The target is a DUF3846 domain-containing protein from Actinomycetes.

Target sequence: MANAILITPTGDVTEEQVNGLEDFQQHVGGYVEALSSDDGDHTIWLNEEGKIAGLPVNSKGHRIVHELTILAPDDVIVGPVLITGDLADDGETYLPPTKALRERLGLDD

Starting nanobody, numbered sequentially along the chain: QLQLVESGGGLVQAGGSMRLSCAASRNIKGYIVGWHRQAPGKQRELVAKILGDVTDYADSVKGRFTISRDNTKNTVYLQMNSLKVEDTAVYYCAASQRYVRHEYWGQGTQVTVSS

Folding the sequences together gives this model.
Amino acid sequence: MANAILITPTGDVTEEQVNGLEDFQQHVGGYVEALSSDDGDHTIWLNEEGKIAGLPVNSKGHRIVHELTILAPDDVIVGPVLITGDLADDGETYLPPTKALRERLGLDD
Amino acid sequence: QLQLVESGGGLVQAGGSMRLSCAASRNIKGYIVGWHRQAPGKQRELVAKILGDVTDYADSVKGRFTISRDNTKNTVYLQMNSLKVEDTAVYYCAASQRYVRHEYWGQGTQVTVSS
């Protein structure tokens, strides 16, 4: 049922069900931006204006994002980090994160 | 964060063919990728777009142009056949994702079709 992982700036990791634009925006706290993981298995969702808004640094989120994709050397991840799988074949929904990522984050299936 | 670089443009005779490439700096699986063109004094127009295996084309290029992608190379192609003088334009690659309002654009590549 859950199709996303949320990593908060305080280090909490939760499973979430997100459907549609409003849910994505609520979880990141504003307009979304996205990064694709290097292997294409995940999409990482962030607040597009998080740095301008002064959102707190997300140390755990940064570490996980850096494992999933290349970041610029001076880039820092701020605010909530929401992670889904890849876009489904319907072109409208996102798959849940992989079992490997859930295990990496200590989440039971 | 995503960079797009177009290549493959140049001068071609009417009736000829040309293939454009759009190389992405990151994995673009899951992105909507489109080719746009802008002729001098005209508004930029969408030529073709691709999401997964689903493609869509402007009426002016249907049957002549083919968009395709190779996710292992993070590259999207535009094969242009039966070129016409009115196809002369700067061609831009653009990429976006569902829910994301920001769109990423390349620098453009000039295509000139001579009679």

All structures and binding outcomes here, however plausible, are computed predictions and not measurements.

Problem: How do Lys29Asn in CDR1 and Tyr99Val in CDR3 affect the starting design, the first incumbent?

Solution: Predicted affinity decreases sharply. Binder Tyr99 normally rests against target Gly20, Leu21, Phe24, Trp45 and Tyr94, while Lys29 forms a salt bridge with target Asp86. The variant cannot be placed reliably, but valine probably covers too little of that hydrophobic patch, and asparagine lacks the charge for the bridge.

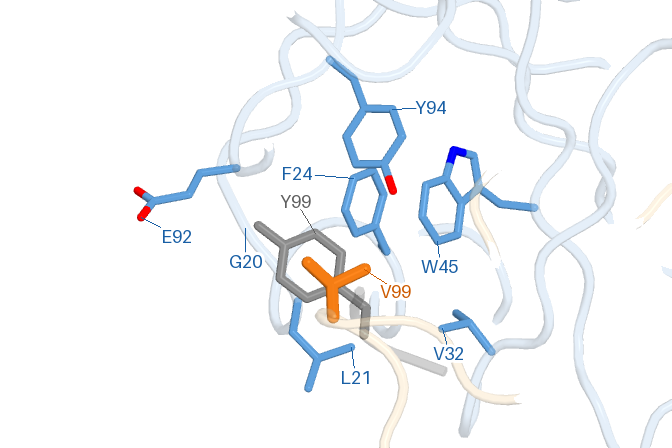
Tyr99Val is shown with the old side chain in gray, the new in orange, and target residues including Phe24, Trp45 and Tyr94 in blue. In every panel, a dashed line is a polar contact in that particular model; the text follows the consensus of the predictions, so the two can differ.

Problem: What follows from Val33Thr in CDR1 with Arg98Glu in CDR3?

Solution: The pair is predicted to be deleterious. In the incumbent, Val33 makes no lasting contact, whereas Arg98 lies against target Glu92 and hydrogen-bonds to its backbone. Repulsion between the two glutamates is plausible, though the new pose is too uncertain to show it.

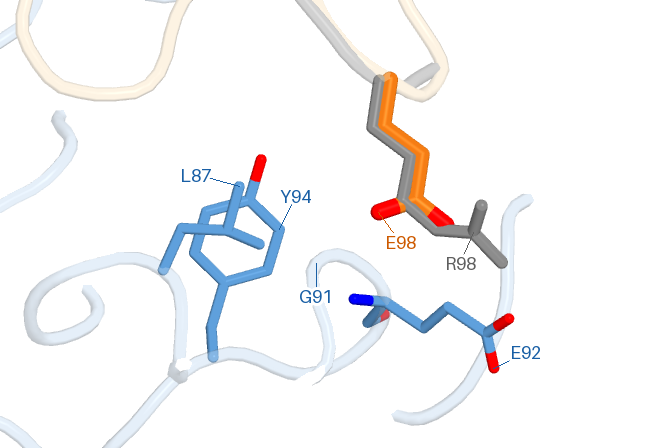
Arg98Glu is shown beside target Leu87, Glu92 and Tyr94.

Problem: What happens with Gly52Lys in CDR2 and Arg98Leu in CDR3?

Solution: The variant is predicted to bind better and becomes the incumbent. Where glycine had no steady partner, Lys52 forms salt bridges with target Asp86 and Asp89 and a hydrogen bond to the backbone of target Leu87. Leu98 gives up arginine's hydrogen bond but nestles against target Leu87, Glu92 and Tyr94. Elsewhere, binder Lys29 gains a bridge to target Asp41, while Asn27 and Arg101 lose links to target Ser37 and Glu49, respectively. Charge pairing, nonpolar packing or both could explain the gain.

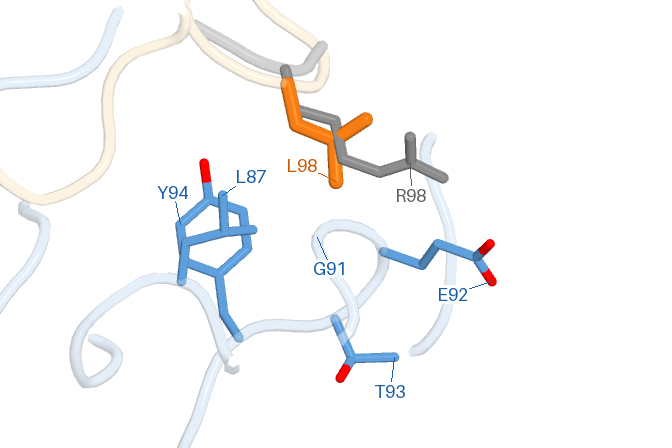
Arg98Leu is shown with target Leu87, Glu92 and Tyr94.

Problem: How does this incumbent respond to Lys29His and Tyr99Ala?

Solution: The edits are predicted to be very damaging. Ala99 reaches only Phe24 and Trp45 of the target's hydrophobic patch. His29 hydrogen-bonds to target Ser36 and Asp86 but loses the bridge to Asp41. These bonds, and new contacts from binder Arg26 and Asn27, apparently cannot offset the losses.

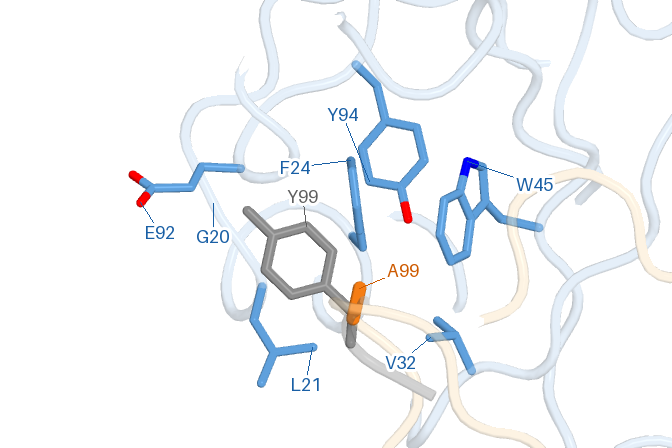
Tyr99Ala is shown among target Leu21, Phe24, Trp45 and Tyr94.

Problem: What do Gly30Tyr in CDR1 and Gln97Ser in CDR3 do?

Solution: The variant comes out far behind in the prediction. In the incumbent, Gly30 only grazes target Asp86 and Leu87, and Gln97 grazes target Ala34 and Tyr94. With no dependable pose for the variant, these faint contacts leave the drop unexplained.

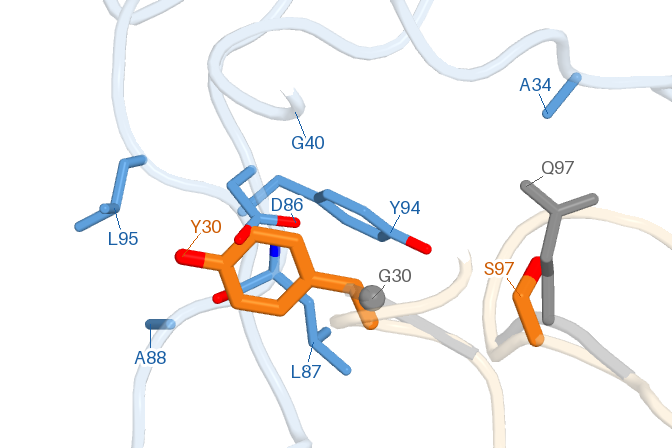
The Gly30Tyr and Gln97Ser variant is laid onto the incumbent's pose near target Ala34, Asp86, Leu87 and Tyr94.

Problem: What is the effect of Leu98Glu and Arg101Glu, both in CDR3?

Solution: Predicted affinity decreases greatly. The edits remove Leu98's nonpolar side chain and the arginine that lies against target Tyr31 and pairs with Glu48. No trustworthy pose emerges, but the new acids may be repelled by target Glu92 and Glu48.

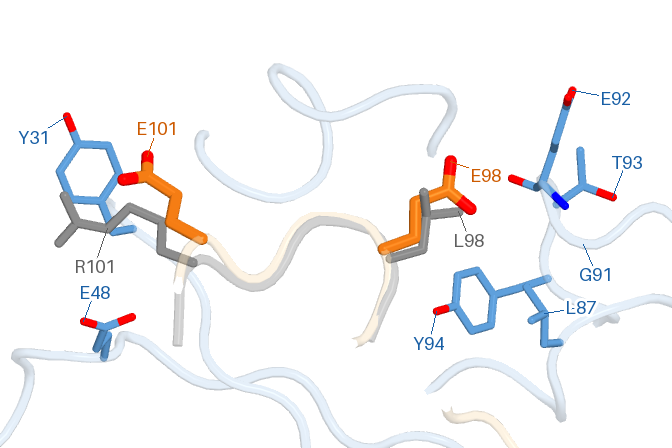
Leu98Glu and Arg101Glu are shown with target Tyr31, Glu48, Glu92 and Tyr94.

Problem: How does a trial of Gln97Trp with Leu98Asn turn out?

Solution: It is predicted to bind much worse. Trp97 presses against target Ala34, Thr43, Trp45 and Tyr94, hydrogen-bonding to the last, but Asn98 keeps none of leucine's contacts. The pose shifts, separating binder Lys29 from target Asp41 and Asp86, and binder Leu51 from target Leu87. Extra contacts at one position can accompany a worse prediction overall.

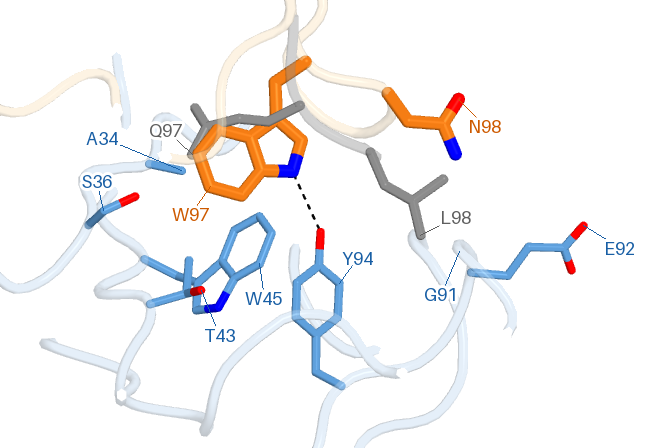
Gln97Trp and Leu98Asn are shown near target Ala34, Thr43, Trp45 and Tyr94.

Problem: Where do Lys52Arg and Arg101Glu leave the design?

Solution: It comes out far behind in the prediction. Arg52 preserves lysine's salt bridges and hydrogen bond, whereas Glu101 loses the bridge to target Glu48 and only brushes target Tyr31. The charge reversal is the likelier cause, although this trial does not isolate it.

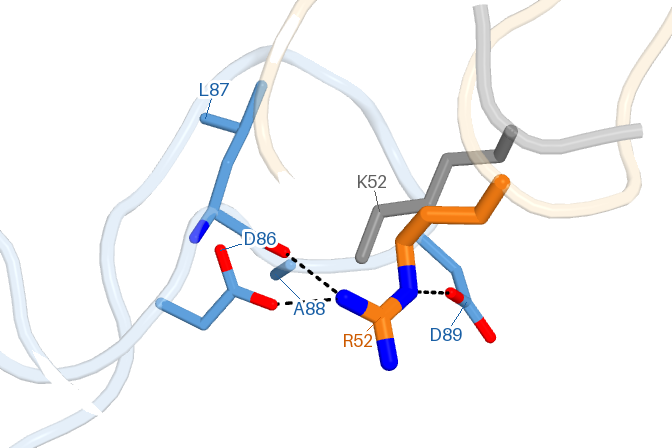
Lys52Arg is shown beside target Asp86, Leu87 and Asp89.

Problem: What comes of combining Lys29Tyr and Leu98His?

Solution: The combination is predicted to be strongly deleterious. Tyr29 loses lysine's contacts with target Gly40, Asp41 and Asp86. His98 still meets target Glu92 and Tyr94, adding a hydrogen bond to the Glu92 backbone, but no longer reaches target Leu87. Both the missing charge and the reduced nonpolar contact may matter.

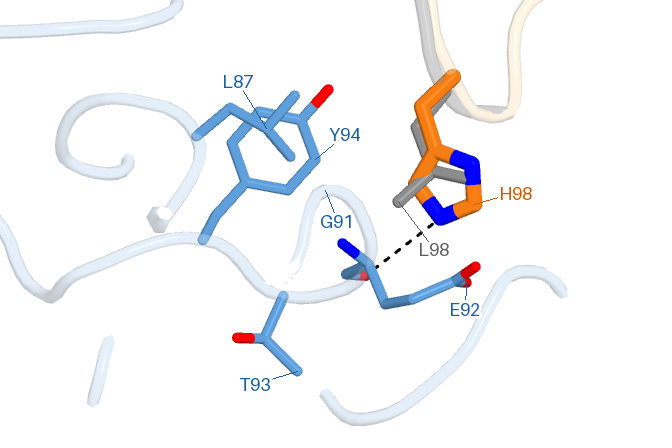
Leu98His is shown with target Leu87, Glu92 and Tyr94.

Problem: What does Lys52Phe do on its own?

Solution: Predicted affinity decreases. The ring lies against target Leu87 and Asp89 but cannot make lysine's salt bridges or hydrogen bond. Binder Lys29 also loses its contacts, though Arg101 regains target Glu49. This single edit suggests that the acidic stretch facing CDR2 prefers positive charge to hydrophobic bulk.

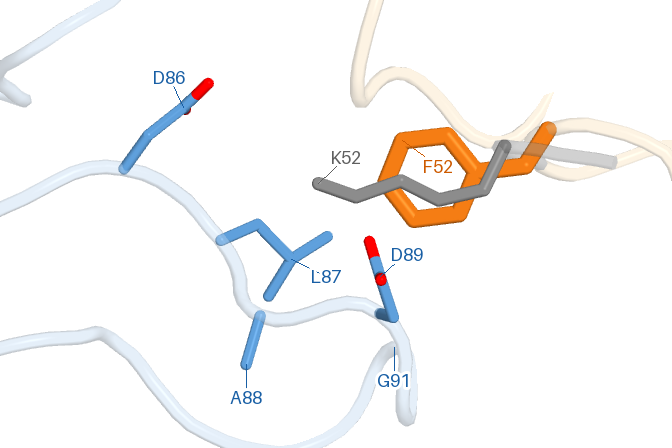
Lys52Phe is shown near target Asp86, Leu87 and Asp89.

Problem: How does the design fare with Tyr99Pro alone?

Solution: The edit is predicted to be severely damaging, and the binder has no reliable placement. Proline removes the aromatic ring that meets the patch around target Phe24 and Trp45. It also constrains the backbone, so a distorted CDR3 may add to the cost.

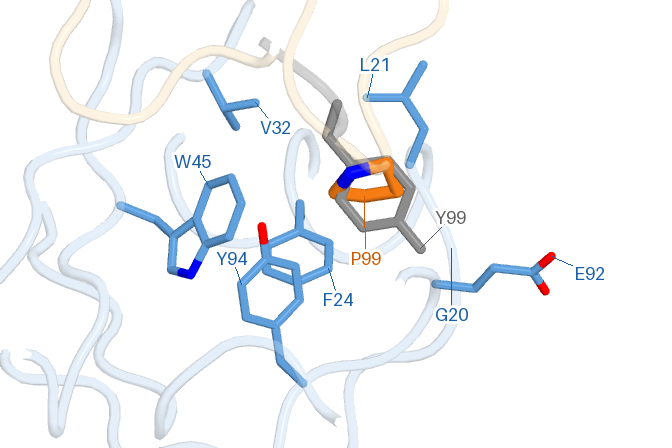
Tyr99Pro is shown among target Leu21, Phe24, Trp45 and Tyr94.

Problem: What results from Gly30Asn with Tyr99Lys?

Solution: The variant is predicted to bind far worse. Its pose is uncertain, but a charged lysine seems a poor substitute for tyrosine on a largely nonpolar patch. Replacing the flexible Gly30, at the fringe of the interface, may also contribute.

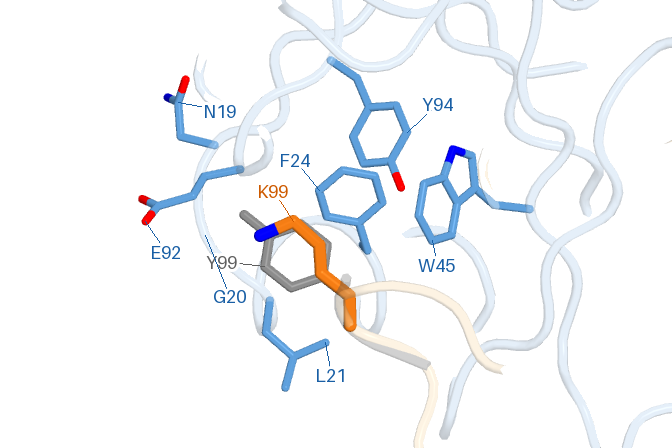
Tyr99Lys is shown with target Leu21, Phe24, Trp45 and Tyr94.

Problem: How do Arg26Ser in CDR1 and Arg101Tyr in CDR3 compare with the incumbent?

Solution: They come out behind in the prediction. The short Ser26 loses arginine's hydrogen bonds to target Thr69 and the Ile70 backbone. Tyr101 stays against target Tyr31 but cannot form a salt bridge with Glu48. Either polar loss could be responsible.

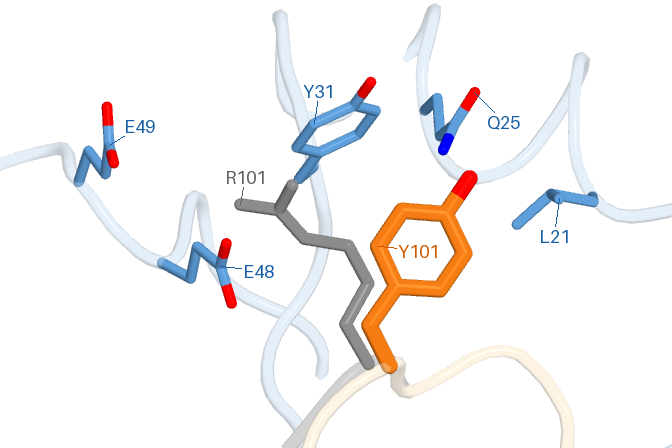
Arg101Tyr is shown beside target Tyr31, Glu48 and Glu49.

Problem: What is the effect of Gln97Leu by itself?

Solution: The edit is predicted to be beneficial and joins Gly52Lys and Arg98Leu in the incumbent. Glutamine only skimmed target Ala34 and Tyr94, whereas leucine settles against target Trp45. Binder Asn27 also gains a backbone hydrogen bond to target Ser36, and Lys52 adds packing against target Leu87. A medium-sized nonpolar side chain seems to extend the hydrophobic contact without disturbing its neighbors.

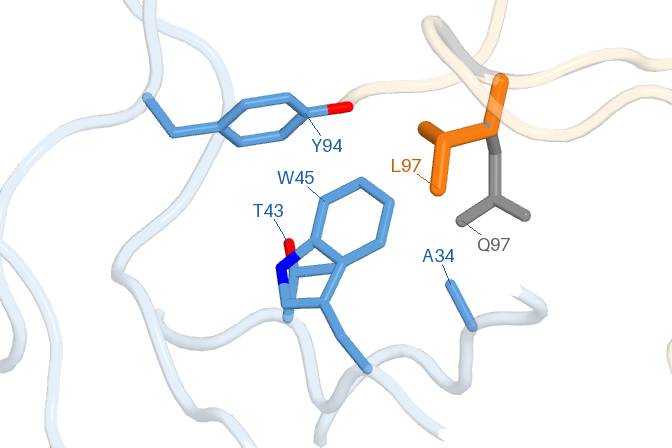
Gln97Leu is shown near target Ala34, Thr43, Trp45 and Tyr94.

Problem: How does this incumbent respond to Val100Tyr and Arg101Tyr in CDR3?

Solution: Predicted affinity decreases steeply. Tyr100 extends valine's contact with target Glu33 to Val32 and Ala34. Tyr101 trades the salt bridge with target Glu48 for a hydrogen bond and leaves target Tyr31, while the contacts of binder Arg26 and Asn27 rearrange. Lost charge, added bulk or both may outweigh the wider packing.

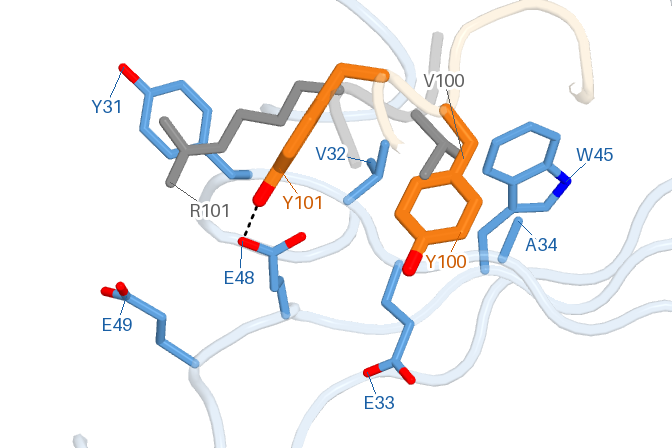
Val100Tyr and Arg101Tyr are shown with target Tyr31, Val32, Glu33, Ala34 and Glu48.

Problem: What happens with Val100Ser alone?

Solution: The variant is predicted to bind worse. Valine sits against target Glu33, but serine only skims that residue and its neighbors. Binder Leu97 also loses target Trp45, and the CDR1 contacts rearrange. Valine's branched side chain may help to seat the loop.

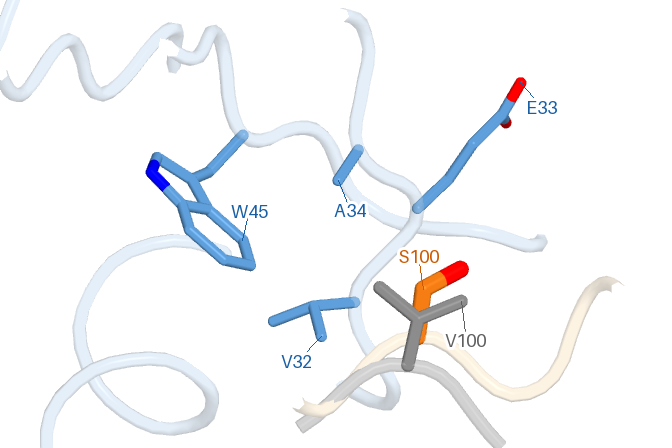
Val100Ser is shown beside target Val32, Glu33, Ala34 and Trp45.

The best design overall carries Gly52Lys, Gln97Leu and Arg98Leu. It is predicted to bind far better than the start, with moderate confidence in its modelled interface.

Final sequence: QLQLVESGGGLVQAGGSMRLSCAASRNIKGYIVGWHRQAPGKQRELVAKILKDVTDYADSVKGRFTISRDNTKNTVYLQMNSLKVEDTAVYYCAASLLYVRHEYWGQGTQVTVSS

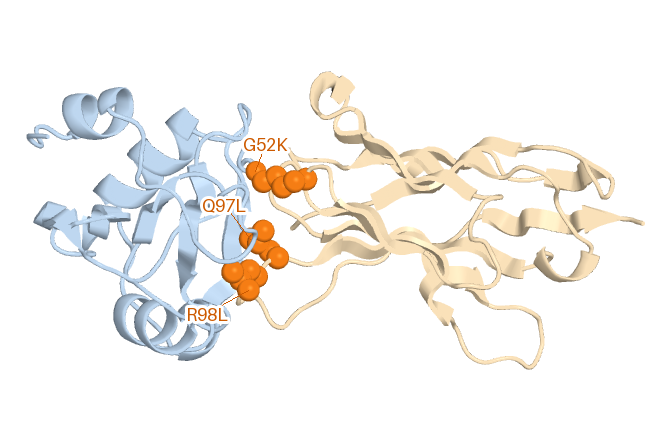
The whole final complex shows the target in pale blue and the binder in pale orange, with the Gly52Lys, Gln97Leu and Arg98Leu side chains as orange spheres.

For this target, the predictions favor a hydrophobic CDR3 center. Binder Tyr99 covers the patch around target Phe24, Trp45 and Tyr94, supported by medium-sized leucines at 97 and 98 and a compact valine at 100. Around that center they favor positive side chains facing acids: binder Lys29 with target Asp41, Lys52 with target Asp86, and Arg101 with target Glu48. Binder Arg26 and Asn27 supply hydrogen bonds, and Leu51 meets target Leu87.

Single edits argue against phenylalanine at binder position 52, proline at 99 and serine at 100. Paired edits argue, less directly, against acids at 98 or 101, small or charged residues at 99, tryptophan at 97, replacing Gly30, and removing the basic side chains at 26, 29 or 101.